# Side-chain swaps in a minibinder against a bacterial ATP-binding cassette domain

The surface this binder covers is a patch of helices and adjoining loops, where hydrophobic side chains lie among polar ones. It belongs to an ATP-binding cassette domain-containing protein from Gammaproteobacteria.

Target sequence: PFAYGTVNPKVGYVFQRDTVFPWRTVEANIGYGLEIAGVPKAERKARVADAIRQIGLNGFETSFPRMLSGGMRQRVALMRTLLM

Starting minibinder, 93 residues: SPPLPFTDEELVEAAAEVAREVLEEYGLAERSTVEAERDPGSDSIIIRITIDGREFEIDFPLSYLPPDATESQMRFLFRASIIKALRFFLAAQ

The predicted pose of the binder on its target:
Amino acid sequence: PFAYGTVNPKVGYVFQRDTVFPWRTVEANIGYGLEIAGVPKAERKARVADAIRQIGLNGFETSFPRMLSGGMRQRVALMRTLLM
Amino acid sequence: SPPLPFTDEELVEAAAEVAREVLEEYGLAERSTVEAERDPGSDSIIIRITIDGREFEIDFPLSYLPPDATESQMRFLFRASIIKALRFFLAAQ
């Protein structure tokens, strides 16, 4: 029941489980919150590229979540949540 | 999968250090305590944070790290996980 970096619910609260949009690529998932916030495309692209490098997913930018291992998907989910 | 490039002691210390750094950035350092440990049964780092007497816990499975993780990437992923947990903890207050 615990996702990547989730809080143990026995301490009195419940976190929403991290998910990814299966119809979006890695980069589109990670950049979702920036896109909705209206961040300009060039800035959005740079920040998403930096996030992808930081989580070790260089080369997977245009991959869809089904193409990723479980650990890779969880890193994408974490970054999507964090950048919202 | 290949073993990570870090000892258990390095992972535990890095997790605790990053948690303290995050808490300091949020202005919570003097109101909090941090403990981290390796759970030998689940292959996880457990980070326990107490703020004003209320505790929460992050279960960080080591399978989440890239197999060739650099120290910078490892610390970044601990940081991201801790910030996410802290945000949910604070919102629930």

At the start, the binder's second helix lies against target residues including F15, I55, L78 and L82, while a binder loop meets Q74 and R75. All structures here are models, and their effects on binding are calculated rather than measured. Each candidate is made from, and compared with, the best design so far, called the incumbent.

## K to E at position 84

This second-helix swap is predicted to destabilize the complex. Binder K84 forms a salt bridge with target D18 and rests against L78 and T81, whereas glutamate keeps only L78. Reversing the charge near an aspartate probably accounts for the loss, so lysine stays.

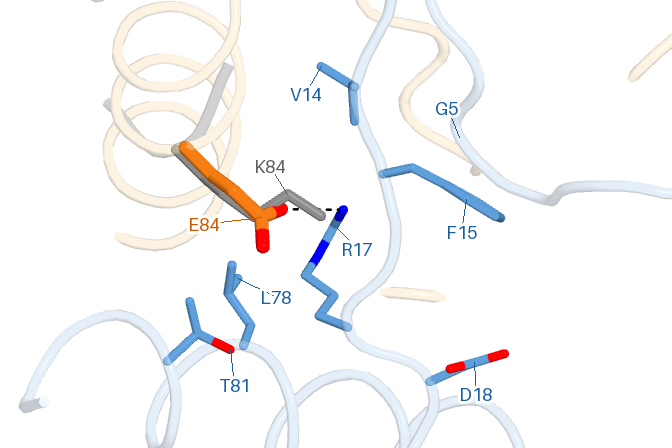
K to E at position 84 near target D18, L78 and T81, with the old side chain gray, the new one orange and target residues blue. Here and below, any dashes link polar atoms that lie close in one sampled model; the discussion ignores those that don't recur across predictions.

## A to D at position 92

The calculation is indifferent to this candidate. At this end of the second helix, neither residue makes lasting contact with the target, so the added charge has no evident partner. Alanine is retained.

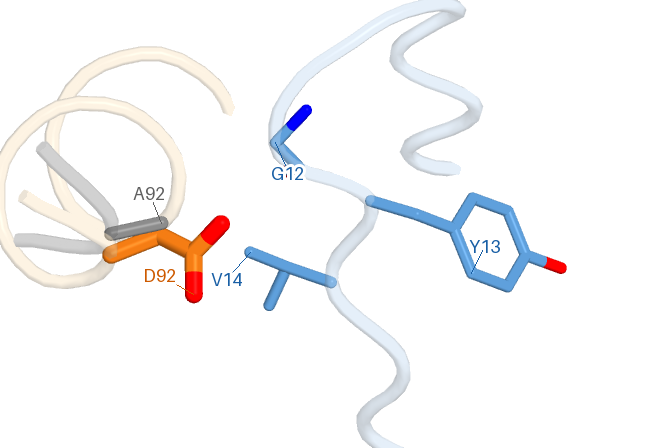
A to D at position 92, with target G12, Y13 and V14.

## E to F at position 57

This third-strand swap is disfavored by the calculation. Glutamate only grazes target T6 and Y13, while phenylalanine meets Y4 and V14 and makes backbone hydrogen bonds with Y13 and F15. The binder shifts, bringing its E55 against target V11. These gains do not explain the result, and the swap is dropped: extra contacts need not mean a better complex.

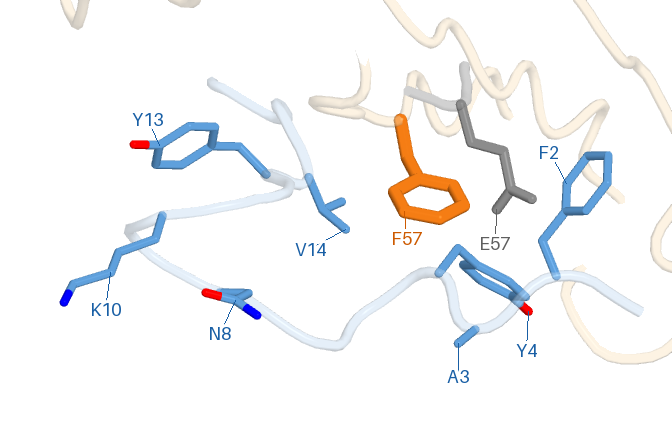
E to F at position 57, with target Y4, Y13 and V14.

## A to I at position 85

Predicted stability is essentially unchanged, and the incumbent stands. Neither residue at this second-helix position touches the target consistently, so the added hydrophobic bulk appears to go unused.

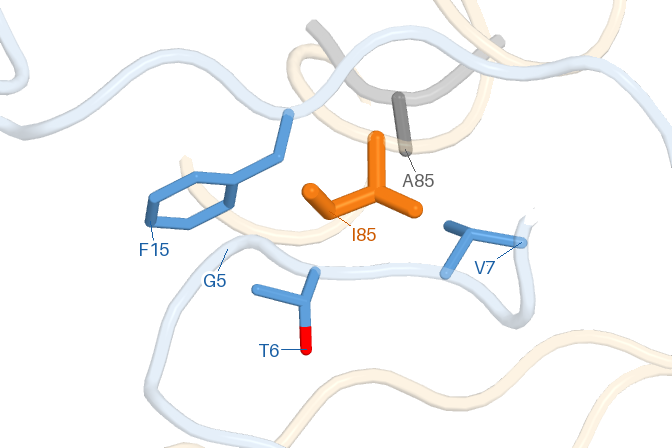
A to I at position 85, with target T6, V7 and F15.

## L to Q at position 77

The calculation strongly disfavors this candidate. In the second helix, L77 sits against target I55 and R75; with glutamine, the model finds no reliable binding arrangement. A polar amide is probably a poor match for this nonpolar contact, and leucine stays.

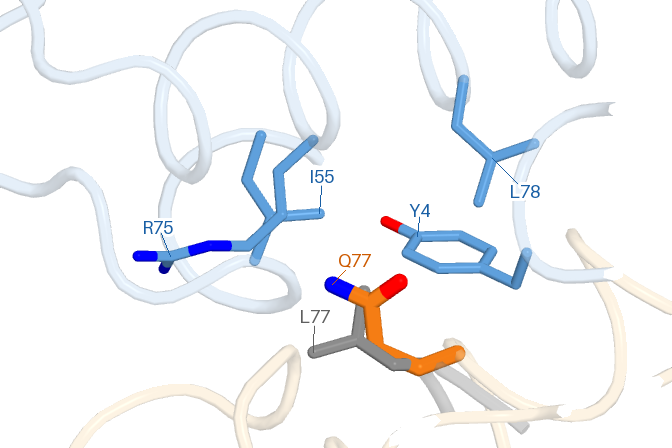
L to Q at position 77, with target I55, R75 and L78.

## L to I at position 77

This swap is predicted to stabilize the complex, and the candidate becomes the incumbent. Isoleucine touches the same target residues, I55 and R75, although the binder repositions. It keeps leucine's size and hydrophobicity but branches closer to the backbone, which may give a snugger fit.

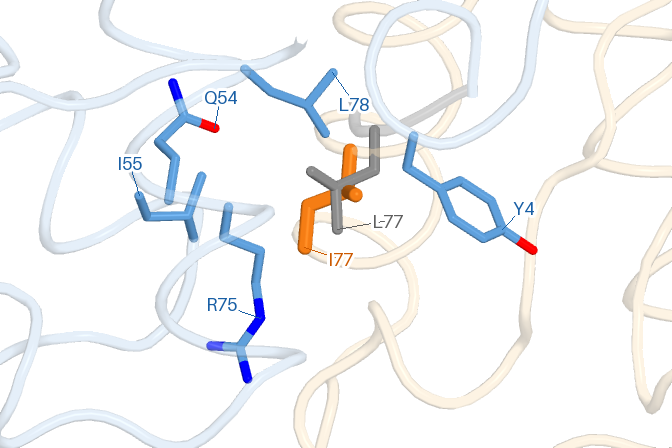
L to I at position 77, with target I55, R75 and L78.

## P to S at position 61 and I to V at position 77

Together, these swaps are predicted to destabilize the complex severely. In the incumbent, third-strand P61 brushes target Y4 and I77 meets I55 and R75, but the candidate cannot be placed with confidence. Serine may loosen the backbone, or the smaller valine may leave a gap. Their effects cannot be separated, and neither is kept.

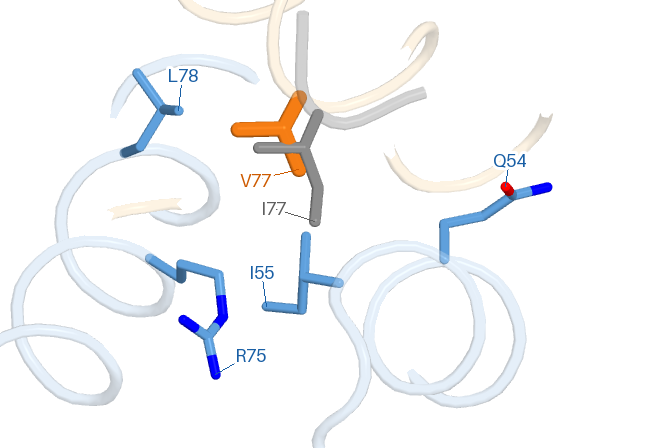
I to V at position 77, with target Q54, I55 and R75.

## D to E at position 59

The predicted stability stays about level. This third-strand aspartate skims target P1, while glutamate, in a shifted complex, skims G12 and F15. Lengthening the acid seems only to exchange marginal contacts, so aspartate remains.

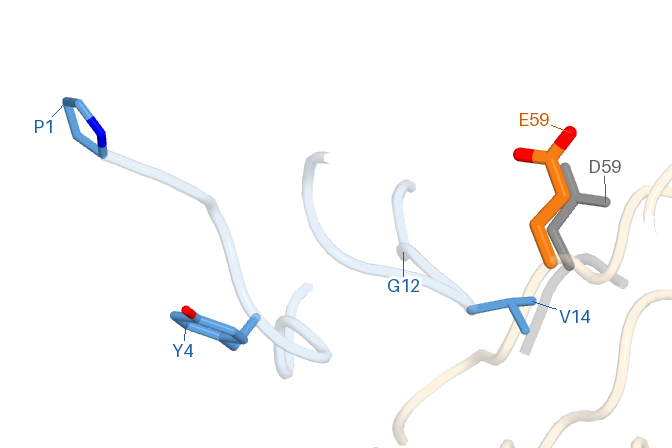
D to E at position 59, with target P1, Y4 and G12.

## I to F at position 77

This candidate is heavily disfavored by the calculation. Isoleucine's fit against target I55 and R75 gives way to an uncertain binding arrangement. Hydrophobicity alone seems insufficient here, perhaps because a rigid ring is too large for the space. Isoleucine stays.

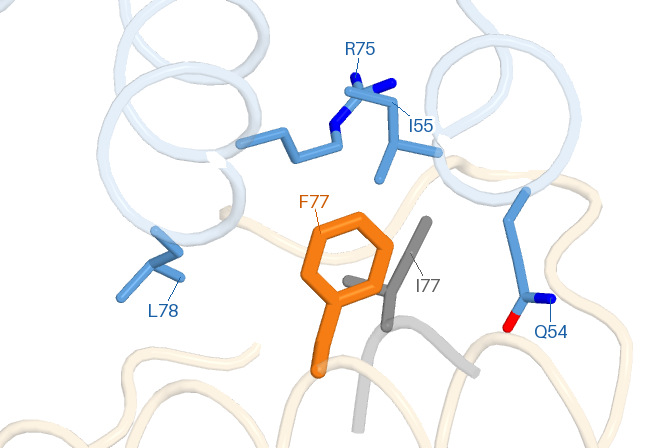
I to F at position 77, with target I55, R75 and L78.

## R to F at position 87

The swap is predicted to destabilize the complex and is set aside. From the second helix, R87 hydrogen-bonds to the backbone of target L82. Phenylalanine's ring cannot donate that bond and finds no stable contact as the binder shifts, which plausibly explains the cost.

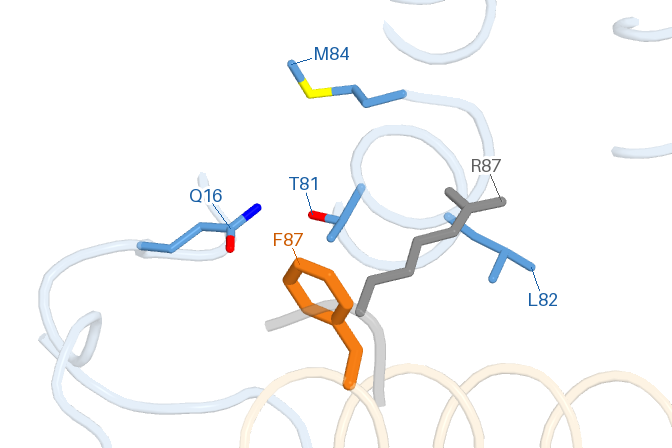
R to F at position 87, with target T81, L82 and M84.

## Y to W at position 64 and S to V at position 81

The calculation favors this pair, which carries forward as the incumbent. In the binder loop, Y64 touches and hydrogen-bonds to target Q74 and makes a backbone hydrogen bond with R75; tryptophan instead lies against F15 and L78. In the second helix, S81 only grazes L78, whereas valine nestles against F15, L78 and L82.

The binder also moves. Its P66 gains target I55 and G56, and its K84 bonds to the backbone of target T81. Meanwhile binder F76 loses I55 and M79, and I77 loses R75. Better burial of the target's hydrophobic patch may outweigh the losses, but neither swap can be credited alone.

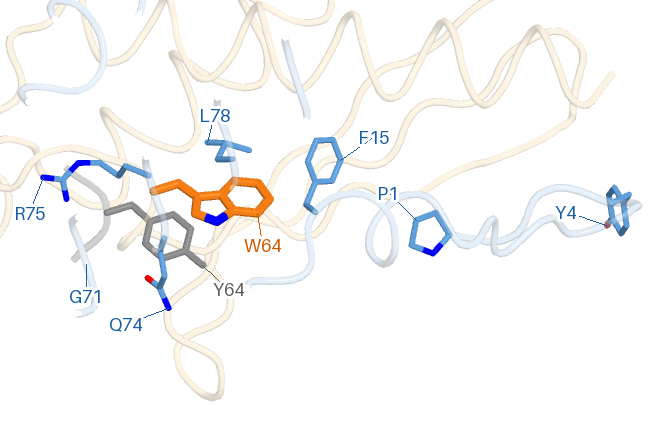
Y to W at position 64, with target F15, Q74, R75 and L78.

## E to P at position 55

The calculation registers no real difference. Third-strand E55 lightly touches target V7, N8 and P9, and proline grazes only V7. These peripheral contacts seem to matter little, and the incumbent holds.

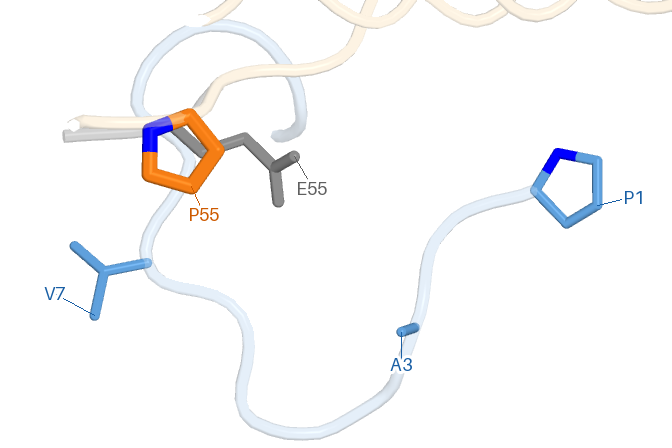
E to P at position 55, with target P1, A3 and V7.

## F to W at position 76

A more stable complex is predicted, making this candidate the incumbent. At this second-helix position, phenylalanine now rests only against target Q54. Tryptophan keeps that contact, adds A51 and recovers M79, so its larger ring system probably covers nonpolar surface that phenylalanine no longer reaches.

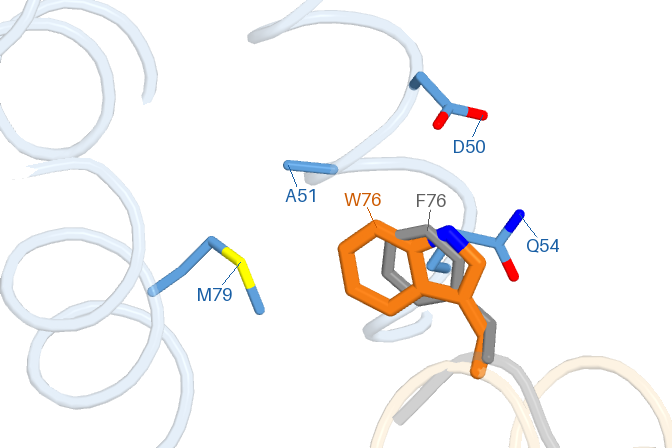
F to W at position 76, with target A51, Q54 and M79.

## S to Q at position 63

This loop swap is predicted to be neutral. Both residues hydrogen-bond to target Q74, and glutamine also leans against it. The shared bond may be what counts, since the extra contact brings no clear benefit. Serine is kept.

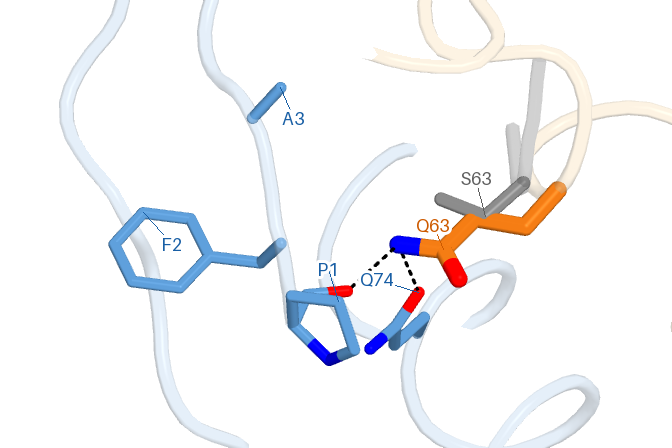
S to Q at position 63, with target F2, A3 and Q74.

## I to D at position 58

Sharp destabilization is predicted, and the candidate is discarded. Third-strand I58 makes only glancing contact with target G12, yet aspartate leaves the model without a dependable placement. So faint a contact cannot explain this; the charge may instead disturb the binder's own hydrophobic core.

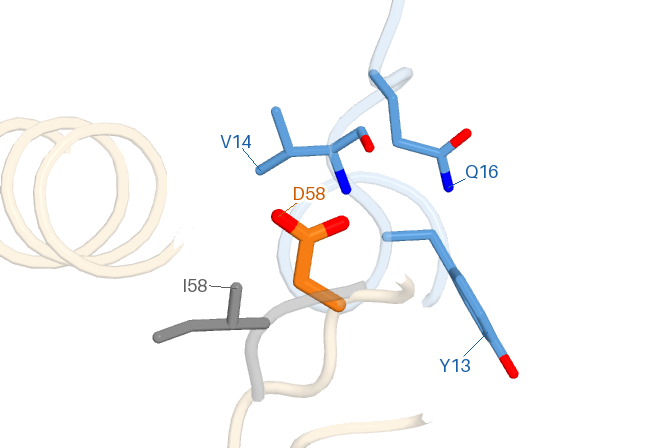
I to D at position 58, with target Y13, V14 and Q16.

## D to L at position 59

The calculation rates this candidate about level with the incumbent, which stays. Neither aspartate nor leucine holds a target contact from this strand position. Together with the glutamate result, that suggests a tolerant site.

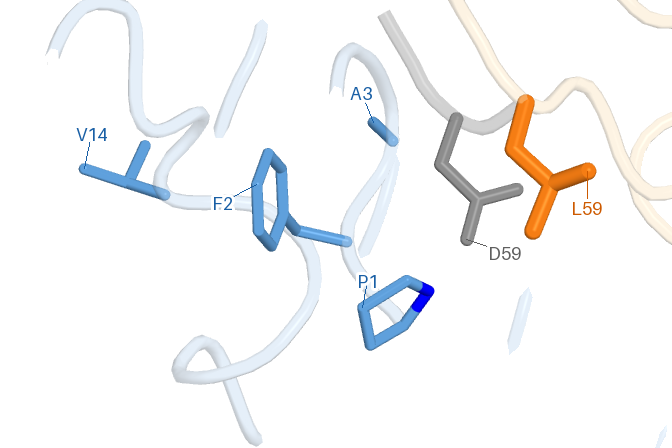
D to L at position 59, with target P1, F2 and V14.

## V to M at position 81

This swap is strongly disfavored by the calculation. Binder V81 fits among target F15, L78 and L82, but methionine yields no trustworthy arrangement. Its longer side chain may overfill a space suited to a compact one, so valine remains.

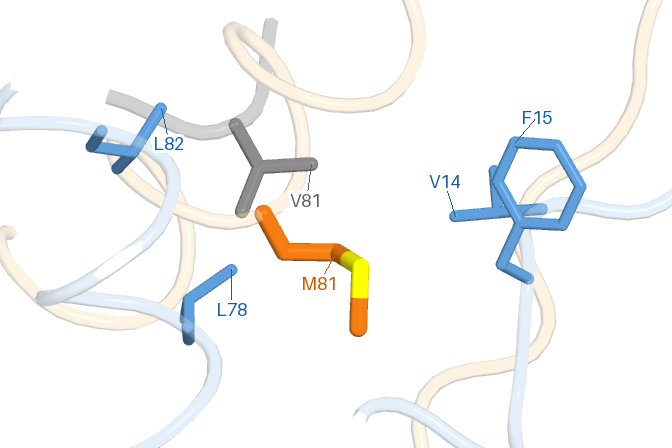
V to M at position 81, with target F15, L78 and L82.

## K to Y at position 84

Little change in stability is predicted, and lysine stays. By now binder K84 has no salt bridge to D18: it lies against target F15 and L82 and hydrogen-bonds to the backbone of target M84. Tyrosine keeps F15 and L82 and trades the bond for contact with T81. A positive charge thus seems dispensable in this arrangement, provided the packing survives.

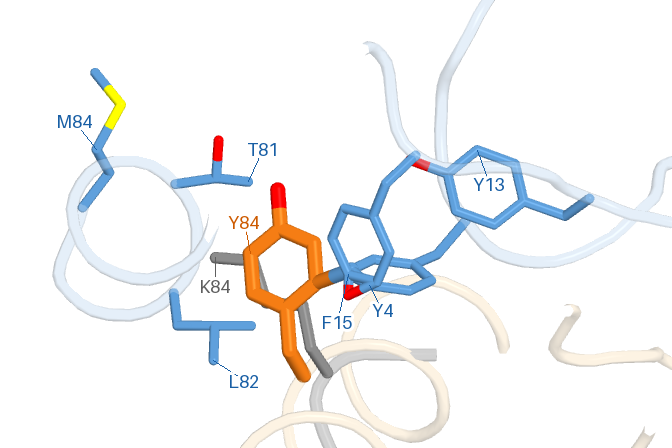
K to Y at position 84, with target F15, T81, L82 and M84.

## The best design and what the target wants

The overall best design carries L to I at position 77, Y to W at position 64, S to V at position 81 and F to W at position 76. It is favored over the start by a wide margin, and its interface is modelled with confidence.

Final sequence: SPPLPFTDEELVEAAAEVAREVLEEYGLAERSTVEAERDPGSDSIIIRITIDGREFEIDFPLSWLPPDATESQMRWIFRAVIIKALRFFLAAQ

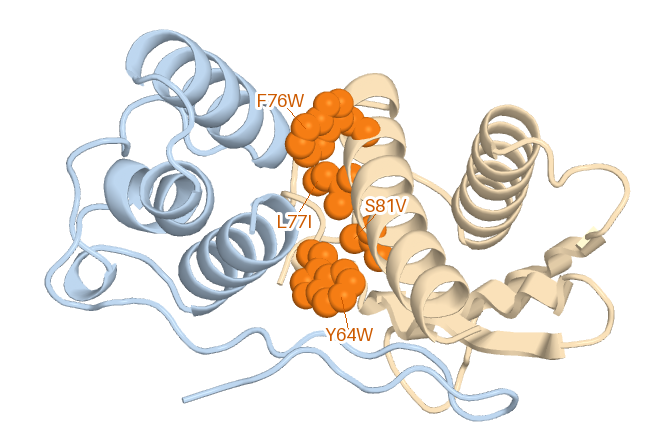
The final complex, with the target pale blue, the binder pale orange and the side chains that differ from the start as orange spheres.

The predictions favor hydrophobic side chains matched in size and shape to each site. Binder W64 and compact V81, favored as a pair, cover target F15 and L78, with valine also reaching L82. A large aromatic at binder position 76 spans A51, Q54 and M79, while position 77 prefers isoleucine against I55.

Around these, binder P66 meets target I55, G56 and R75, and F88 meets Y4. Polar side chains serve the rim: binder S63 bonds to Q74, and Q73 to the backbone of R53. Binder position 84 accepts lysine or tyrosine against F15 and L82.

The calculation argues most strongly against glutamine or phenylalanine at binder position 77, methionine at 81, aspartate at 58, and serine at 61 combined with valine at 77. It also disfavors glutamate at 84 and phenylalanine at 57 or 87, each tested in an earlier arrangement of the complex. The swaps tried at binder positions 55, 59, 63, 85 and 92 make little predicted difference.